# Substitutions in a minibinder against a Paracoccaceae AIG2-like protein

The target was a gamma-glutamylcyclotransferase AIG2-like domain-containing protein from Paracoccaceae.

Target sequence: MTPHFFGFGSLVNIATHVYGNTRPARLQGWRRAWVHTPERDLAFLSVTAAPGNVIEGLLAAVPNGDWAALDERETGYVRVDVTAQVGHDMAPAPQISLYQVPEETQDRDANGHKILMSYLDVVLRGYTEVFGEGGARAFMATTDGWDTPILDDRATPRYPRHQEMTTAERAFHDALIAEAGARVLADSQ

Starting binder sequence: MSRRPLTPEERRQLREIIRRFDREARRQGVRPEQYADFFQRELERLTPEERRLLAAAARFINFMLAEHFGVMFQVDPETGELRARRIQP

Co-folded model of the target and the binder:
């Protein structure tokens, strides 16, 4: 069986990549979190082990079983085998991995870090398209770190895979952000 | 390959280099599709010590570069030179 990876961020938005054979899935024992590193004042979306918790995401096949190409794209992340923790109906069951920000590079006490709005919009659109608006709400509820402010870069997006949001999408995402209690900062440039 | 943690001083130096890249990218109005060419030019402006630090730290910073800029730094095994490359899907 072709190995698969579990996407929990931008990879859930299929317009950001070319990977095929996608299907929705649930990952047991993990939560998403915004994490910080001392080298960068932008936050990363990652996962952390959290027994008893479940998150939704997207499975996708590793093209030609070529982990080397995907590992190059995900340079700097740690690949973690989660085969036993993912619910799916494939037979035979594939090997499944996710990419995690290395815990030793994280700085839990860092401040001044920001979440890019242009990135969050892409993730929320992906969750909405795969799991519905209830899925985007669940994304917010199963992600930790909303005390990290969000930089509103929609006018001049900084995220390389940014997508244009409709007025309705911006209104929906803004409501989710407000419900999470996250502070939004204006982009000064 | 061994992945020793960066020292606090090394982390501070990397942060300053990355902040300089951010400031210069904003000053030049660099758009996302231009990041690879921009970083290649900025790598050429580094001091030898800064270049050595980035080469040694490439594993720690490439995930940030990939995620936030869509690029990565690679070390040429023959010359030791850093190069910026666009990450393909």

All structures and all gains or losses in binding were computed predictions, and none was checked by experiment.

## R26N, F60T and H68A

In the starting binder, the first parent, Arg26 touched target Gln189 and lay near the like-charged Arg158, while Phe60 rested on target Thr105. Binder His68, in helix 3, contacted target Arg40, Leu42 and Phe44 and hydrogen-bonded to Arg40 and the Ala43 backbone. With R26N, F60T and H68A, the design was a far poorer predicted binder and could not be placed reliably on the target. Alanine lacks histidine's polar ring, a plausible cost, although the three effects were not separable.

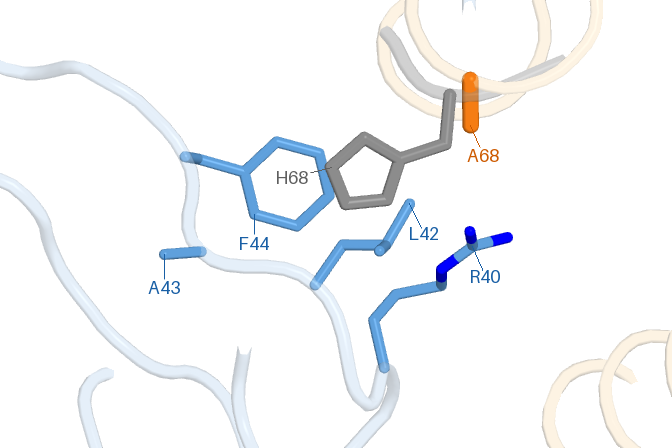
H68A beside target Arg40, Leu42, Ala43 and Phe44, with the old side chain gray, the new one orange and target residues blue. Throughout, dashed lines are the polar contacts of just the one model drawn; the text counts only contacts that most of the models share.

## R11N and F63V

R11N replaced a helix 1 arginine that formed a salt bridge with target Glu39. F63V replaced a helix 3 ring nestled among target Thr37, Phe44, Gly76, Tyr77 and Val101. The design was far inferior by the score, and its binding mode was uncertain. Asparagine carries no charge to pair with glutamate, and valine was probably too short to fill the ring's site.

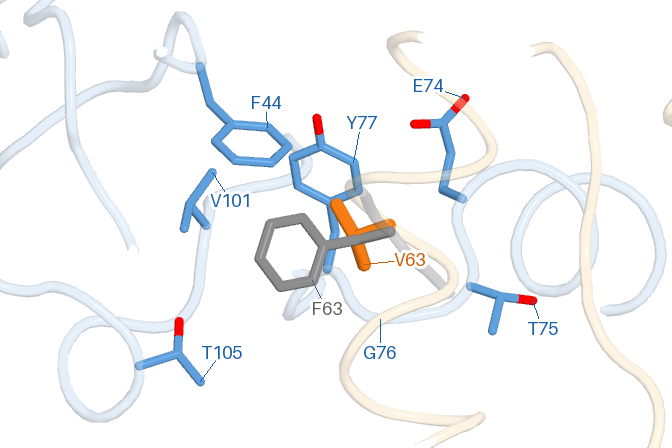
F63V overlaid on the parent's pose, with target Phe44, Gly76, Tyr77 and Val101.

## R27A and H68F

Binder Arg27, in helix 1, had no persistent target contact, whereas His68 both packed and hydrogen-bonded around target Arg40. Combining R27A with H68F gave a poorer predicted binder, without a dependable model of the complex. Phenylalanine preserved a ring but could not form side-chain hydrogen bonds, suggesting that polarity mattered at position 68.

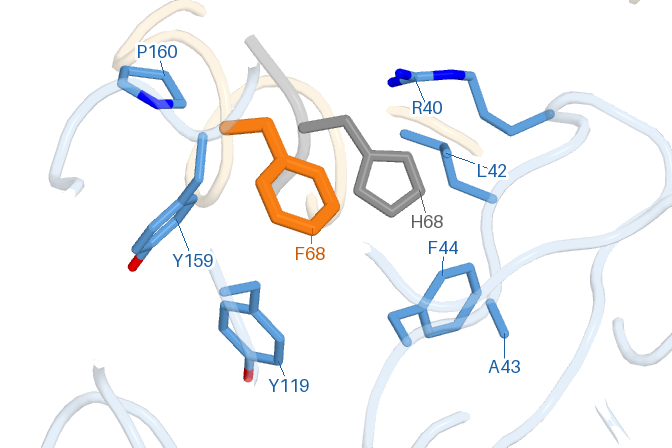
H68F among target Arg40, Leu42, Phe44, Tyr119 and Tyr159.

## M64S, E67F and M72D

In binder helix 3, Met64 lay against target Arg40 and Phe44, and Glu67 touched Phe44 and hydrogen-bonded to target Tyr77. Binder Met72, in strand 1, grazed target Glu72 and Thr75. M64S, E67F and M72D made the design much inferior by the score and left its contacts unresolved. Lost methionine packing, a lost hydrogen bond and a new negative charge near target Glu72 could each have contributed.

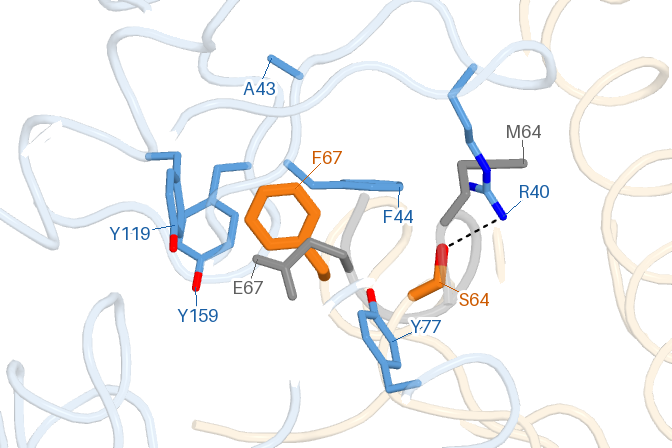
E67F and M64S with target Arg40, Phe44 and Tyr77.

## R15F and R26Q

Both substitutions lay in binder helix 1. R15F replaced an arginine that touched target Pro38 and hydrogen-bonded to its backbone, and R26Q neutralized the charge near target Arg158. The result was a much poorer predicted binder with no well-defined placement. Any relief of charge repulsion may have been outweighed by phenylalanine's inability to donate a side-chain hydrogen bond.

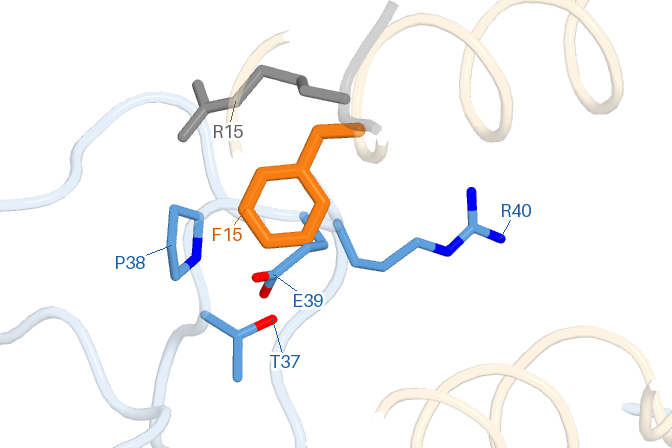
R15F superimposed on the parent's pose, beside target Thr37, Pro38, Glu39 and Arg40.

## D22W and F63W

D22W replaced the helix 1 aspartate that paired with target Arg40, and F63W enlarged the ring lying against target Phe44 and Tyr77. By the score, this design was greatly inferior to the parent. No trustworthy arrangement emerged, but tryptophan could not have kept the salt bridge, and its double ring may have been too bulky at position 63.

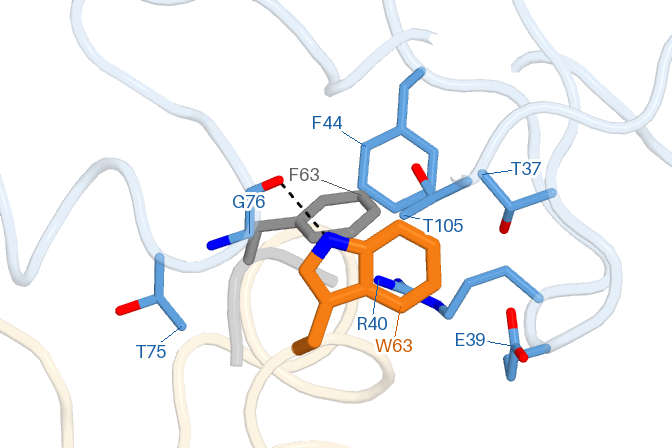
F63W with target Thr37, Phe44, Thr75 and Gly76.

## Y35F and F60I

Y35F removed the hydroxyl from a helix 2 tyrosine that only brushed target Arg158, while F60I replaced the helix 3 ring on target Thr105. The design was a poorer predicted binder, and its orientation was unsettled. These modest parental contacts did not clearly explain the decline.

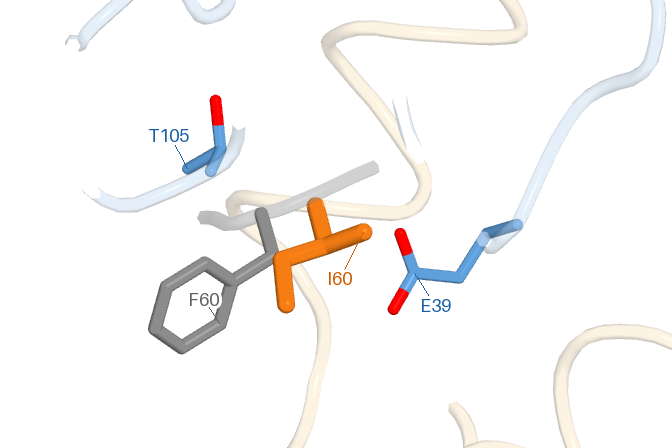
F60I near target Glu39 and Thr105.

## F63G, H68V and G70F

F63G and H68V removed two binder rings that contacted target Phe44, and G70F added a ring at a loop position in marginal contact with target Pro160. The combination proved far inferior by the score, with no reliable docking. Glycine probably left the Phe63 site empty and loosened helix 3, while valine could not reproduce histidine's hydrogen bonds.

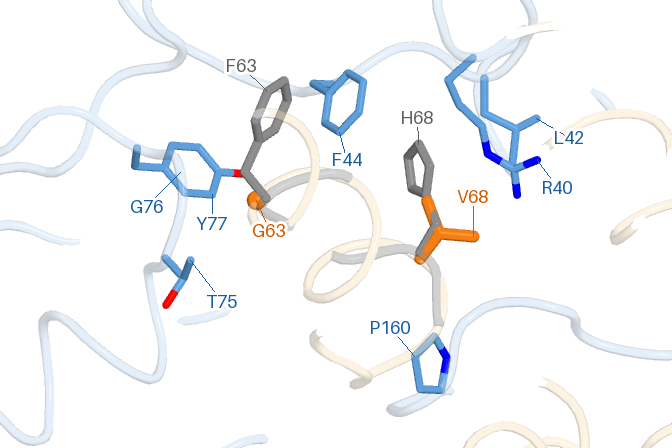
F63G and H68V overlaid on the parent's pose, with target Arg40, Leu42, Phe44 and Tyr77.

## Y35W and E67W

Y35W enlarged the binder residue at the edge of target Arg158, and E67W replaced the hydrogen-bond partner of target Tyr77. A far poorer predicted binder resulted, and its contacts could not be assigned. As with E67F, a large aromatic group may have been ill suited to a site that had held a flexible carboxylate side chain.

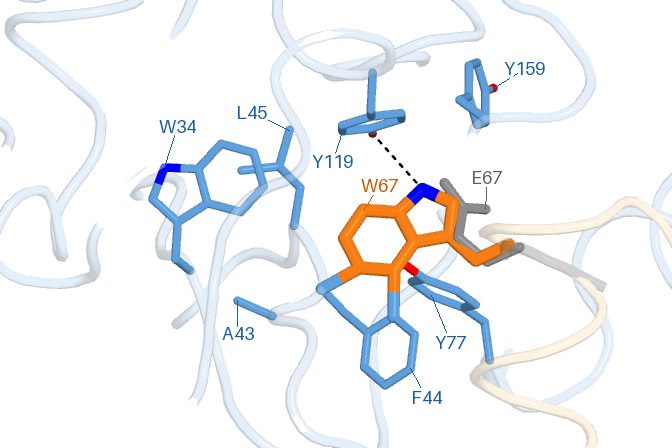
E67W among target Trp34, Phe44, Tyr77, Tyr119 and Tyr159.

## R15W, F63S and H68L

R15W, F63S and H68L altered the binder's contacts with target Pro38, with the surface around Tyr77 and with Arg40, respectively. This design was much inferior by the score and lacked a credible bound position. Serine offered little nonpolar surface and leucine no polar group, so both packing and hydrogen bonding probably suffered.

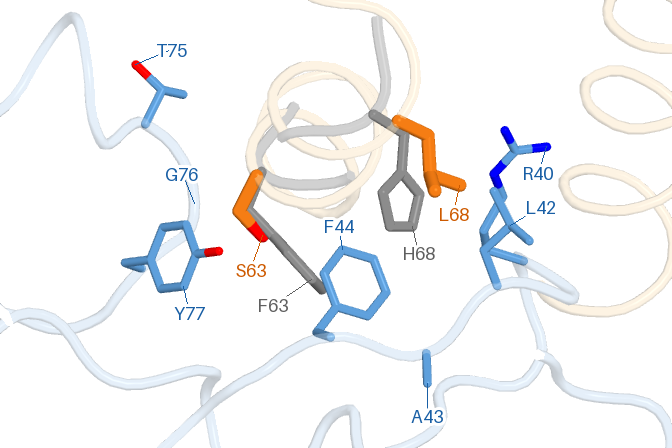
F63S and H68L placed on the parent's pose, with target Arg40, Phe44, Gly76 and Tyr77.

## R15F and R26V

R15F again replaced the arginine bonded to the target Pro38 backbone, this time with R26V near target Arg158 and Gln189. The design was a far poorer predicted binder, with an indeterminate interface, and the starting sequence remained the parent. The similar result with Gln26 and Val26 was consistent with a cost from R15F, but both designs had also lost Arg26.

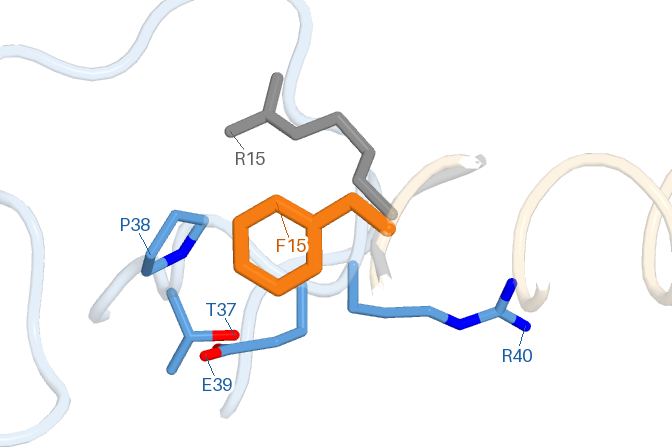
R15F overlaid on the parent's pose, near target Pro38 and Glu39.

## R27A, F60R and M72Q

R27A removed a side chain with no lasting target contact, F60R replaced the ring on target Thr105, and M72Q replaced the methionine that skimmed target Glu72 and Thr75. The design was a far better predicted binder and became the parent, carrying all three substitutions forward.

Binder Arg60 formed a salt bridge with target Glu39, and Gln72 hydrogen-bonded to the backbone of target Glu72 and Arg73. Ala27 stayed out of regular contact. Elsewhere, binder Arg59 gained a salt bridge with target Glu72 and Met64 reached target Thr37, while His68 lost its bond to target Ala43 and Ile87 eased away from target Arg73. The gain plausibly came from matching an acidic residue with a positive charge and accessible backbone with an amide, although no substitution was tested alone.

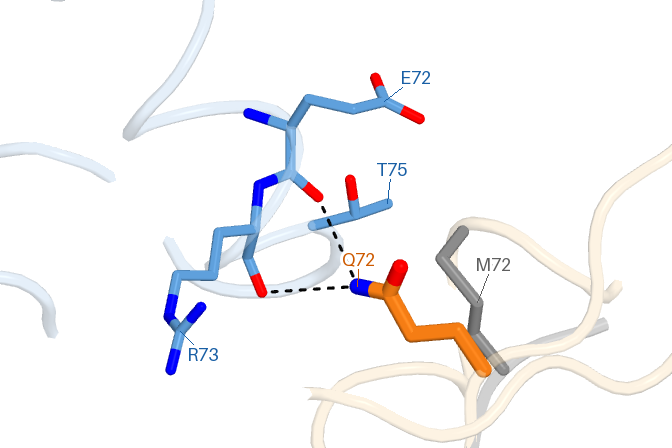
M72Q beside target Glu72, Arg73 and Thr75.

## F63A, M64I and I87L

In the new parent, Phe63 contacted target Phe44, Gly76, Tyr77 and Val101, and Met64 spanned target Thr37, Glu39, Arg40 and Phe44. Binder Ile87, in the terminal loop, just reached target Arg73. F63A, M64I and I87L yielded a design far inferior by the score, whose placement was doubtful. Alanine and the shorter, branched isoleucine probably covered much less of the surface around target Phe44.

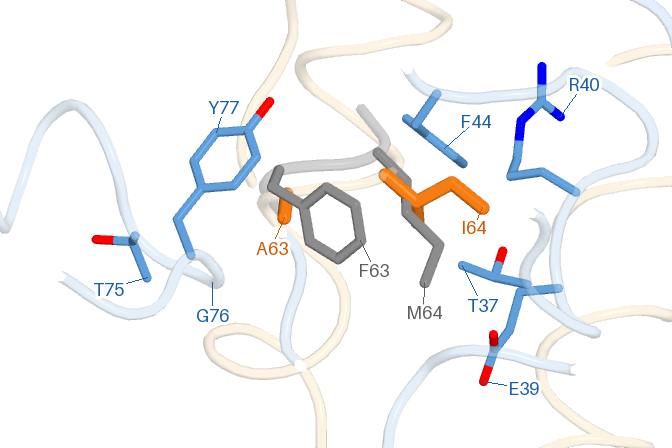
F63A and M64I superimposed on the parent's pose, with target Thr37, Arg40, Phe44 and Tyr77.

## R59K, R60E and M64I

R59K and R60E changed the helix 3 arginines paired with target Glu72 and Glu39, respectively, and M64I changed the methionine on target Phe44. The design was a much poorer predicted binder, and no dependable complex was obtained. Repulsion between binder Glu60 and target Glu39 was a likely factor, though lysine's shorter reach and isoleucine's branching could also have mattered.

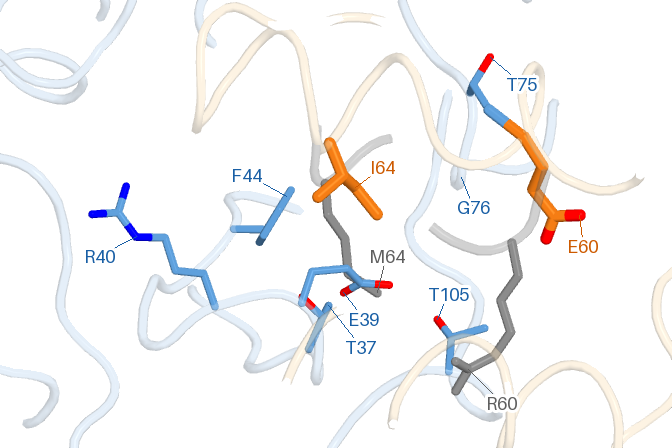
M64I and R60E with target Thr37, Glu39, Arg40 and Phe44.

## Q88N and P89Y

At the binder's C terminus, Gln88 hydrogen-bonded through its backbone to target Arg73, and Pro89 made only glancing contact with target Thr16, His17, Val18 and Arg73. With Q88N and P89Y, the design was superior by the score, and both substitutions passed into the parent.

Binder Tyr89 lay against target His17, Arg73 and Arg161 and formed a main-chain hydrogen bond with the Val18 backbone. Asn88 retained only slight contact with target Arg73, but binder Ile87 settled back onto that residue. Aromatic rings associate well with histidine and arginine, so tyrosine may have anchored the tail, although its effect was not separated from that of Q88N.

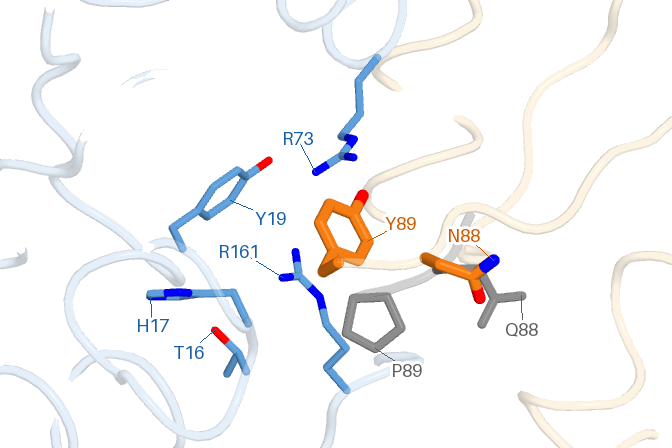
P89Y and Q88N among target Thr16, His17, Tyr19, Arg73 and Arg161.

## R11Y and Y89N

R11Y replaced an arginine that touched target Pro38, paired with Glu39 and hydrogen-bonded to the Thr105 backbone. Y89N removed the ring from target His17, Arg73 and Arg161. Relative to the parent, this was a far poorer predicted binder, with uncertain geometry. Losing a charge pair in one region and aromatic packing in another could have accounted for the result.

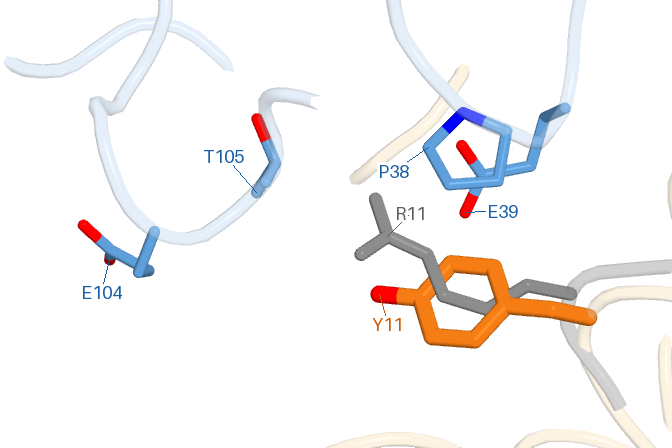
R11Y overlaid on the parent's pose, with target Pro38, Glu39, Glu104 and Thr105.

## I61M, F63Y and F69L

In helix 3, I61M and F69L replaced residues resting on target Glu39 and Arg40, respectively, and F63Y added a hydroxyl to the ring beside target Phe44. The design was far inferior by the score and was not retained.

Binder Met61 still touched target Glu39, and Tyr63 kept the phenylalanine's contacts and added target Glu74. Leu69 left target Arg40 and only grazed Pro160. Binder Arg11 lost its salt bridge with target Glu39 and its contacts with Thr105. New interactions joined binder Arg15 to target Arg40, the binder Asn62 backbone to that of target Thr75, and binder Glu67 to target Arg161 through a salt bridge. The losses at positions 11 and 69, or the cost of burying a hydroxyl, may have outweighed these additions.

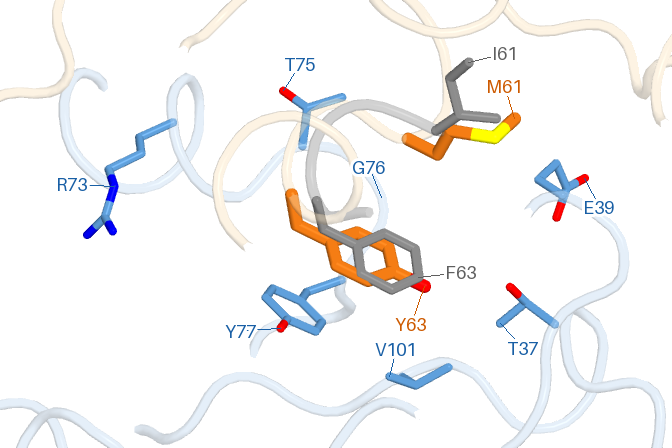
F63Y and I61M with target Glu39, Thr75, Gly76, Tyr77 and Val101.

## The design carrying R27A, F60R, M72Q, Q88N and P89Y

The best design combined these five substitutions. It was a far better predicted binder than the starting sequence, and its interface was modelled with confidence.

Final binder sequence: MSRRPLTPEERRQLREIIRRFDREARAQGVRPEQYADFFQRELERLTPEERRLLAAAARRINFMLAEHFGVQFQVDPETGELRARRINY

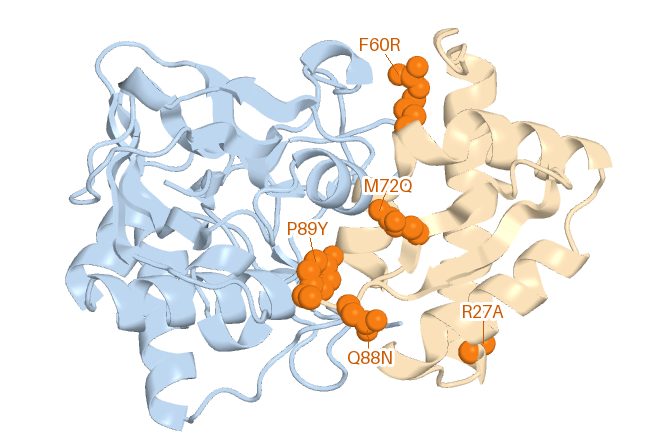
The whole final complex, with the target pale blue, the binder pale orange and side chains that differ from the start as orange spheres.

## What the predictions favored

Because every design carried several substitutions, preferences at single positions remained inferences. The predictions favored a helix 3 core around target Arg40 and Phe44: phenylalanine at binder position 63, flexible methionine at 64, glutamate at 67, hydrogen-bonding histidine at 68 and phenylalanine at 69.

Around this core, they favored complementary charges, with binder Arg11 at target Glu39, Arg19 at target Asp41, Asp22 at target Arg40 and Arg59 at target Glu72. Arginine was also the preferred residue at binder position 60, although its salt bridge was not among the final model's contacts. Target backbone was best met by hydrogen-bonding side chains, binder Arg15 and Gln72, and the patch of target His17, Arg73 and Arg161 by an aromatic residue at binder position 89.

The changes to avoid, on these predictions, were shrinking, enlarging or hydroxylating binder Phe63, replacing Met64 or His68, placing large rings at 11, 15, 22 or 67, and setting a negative charge opposite target Glu39 or Glu72.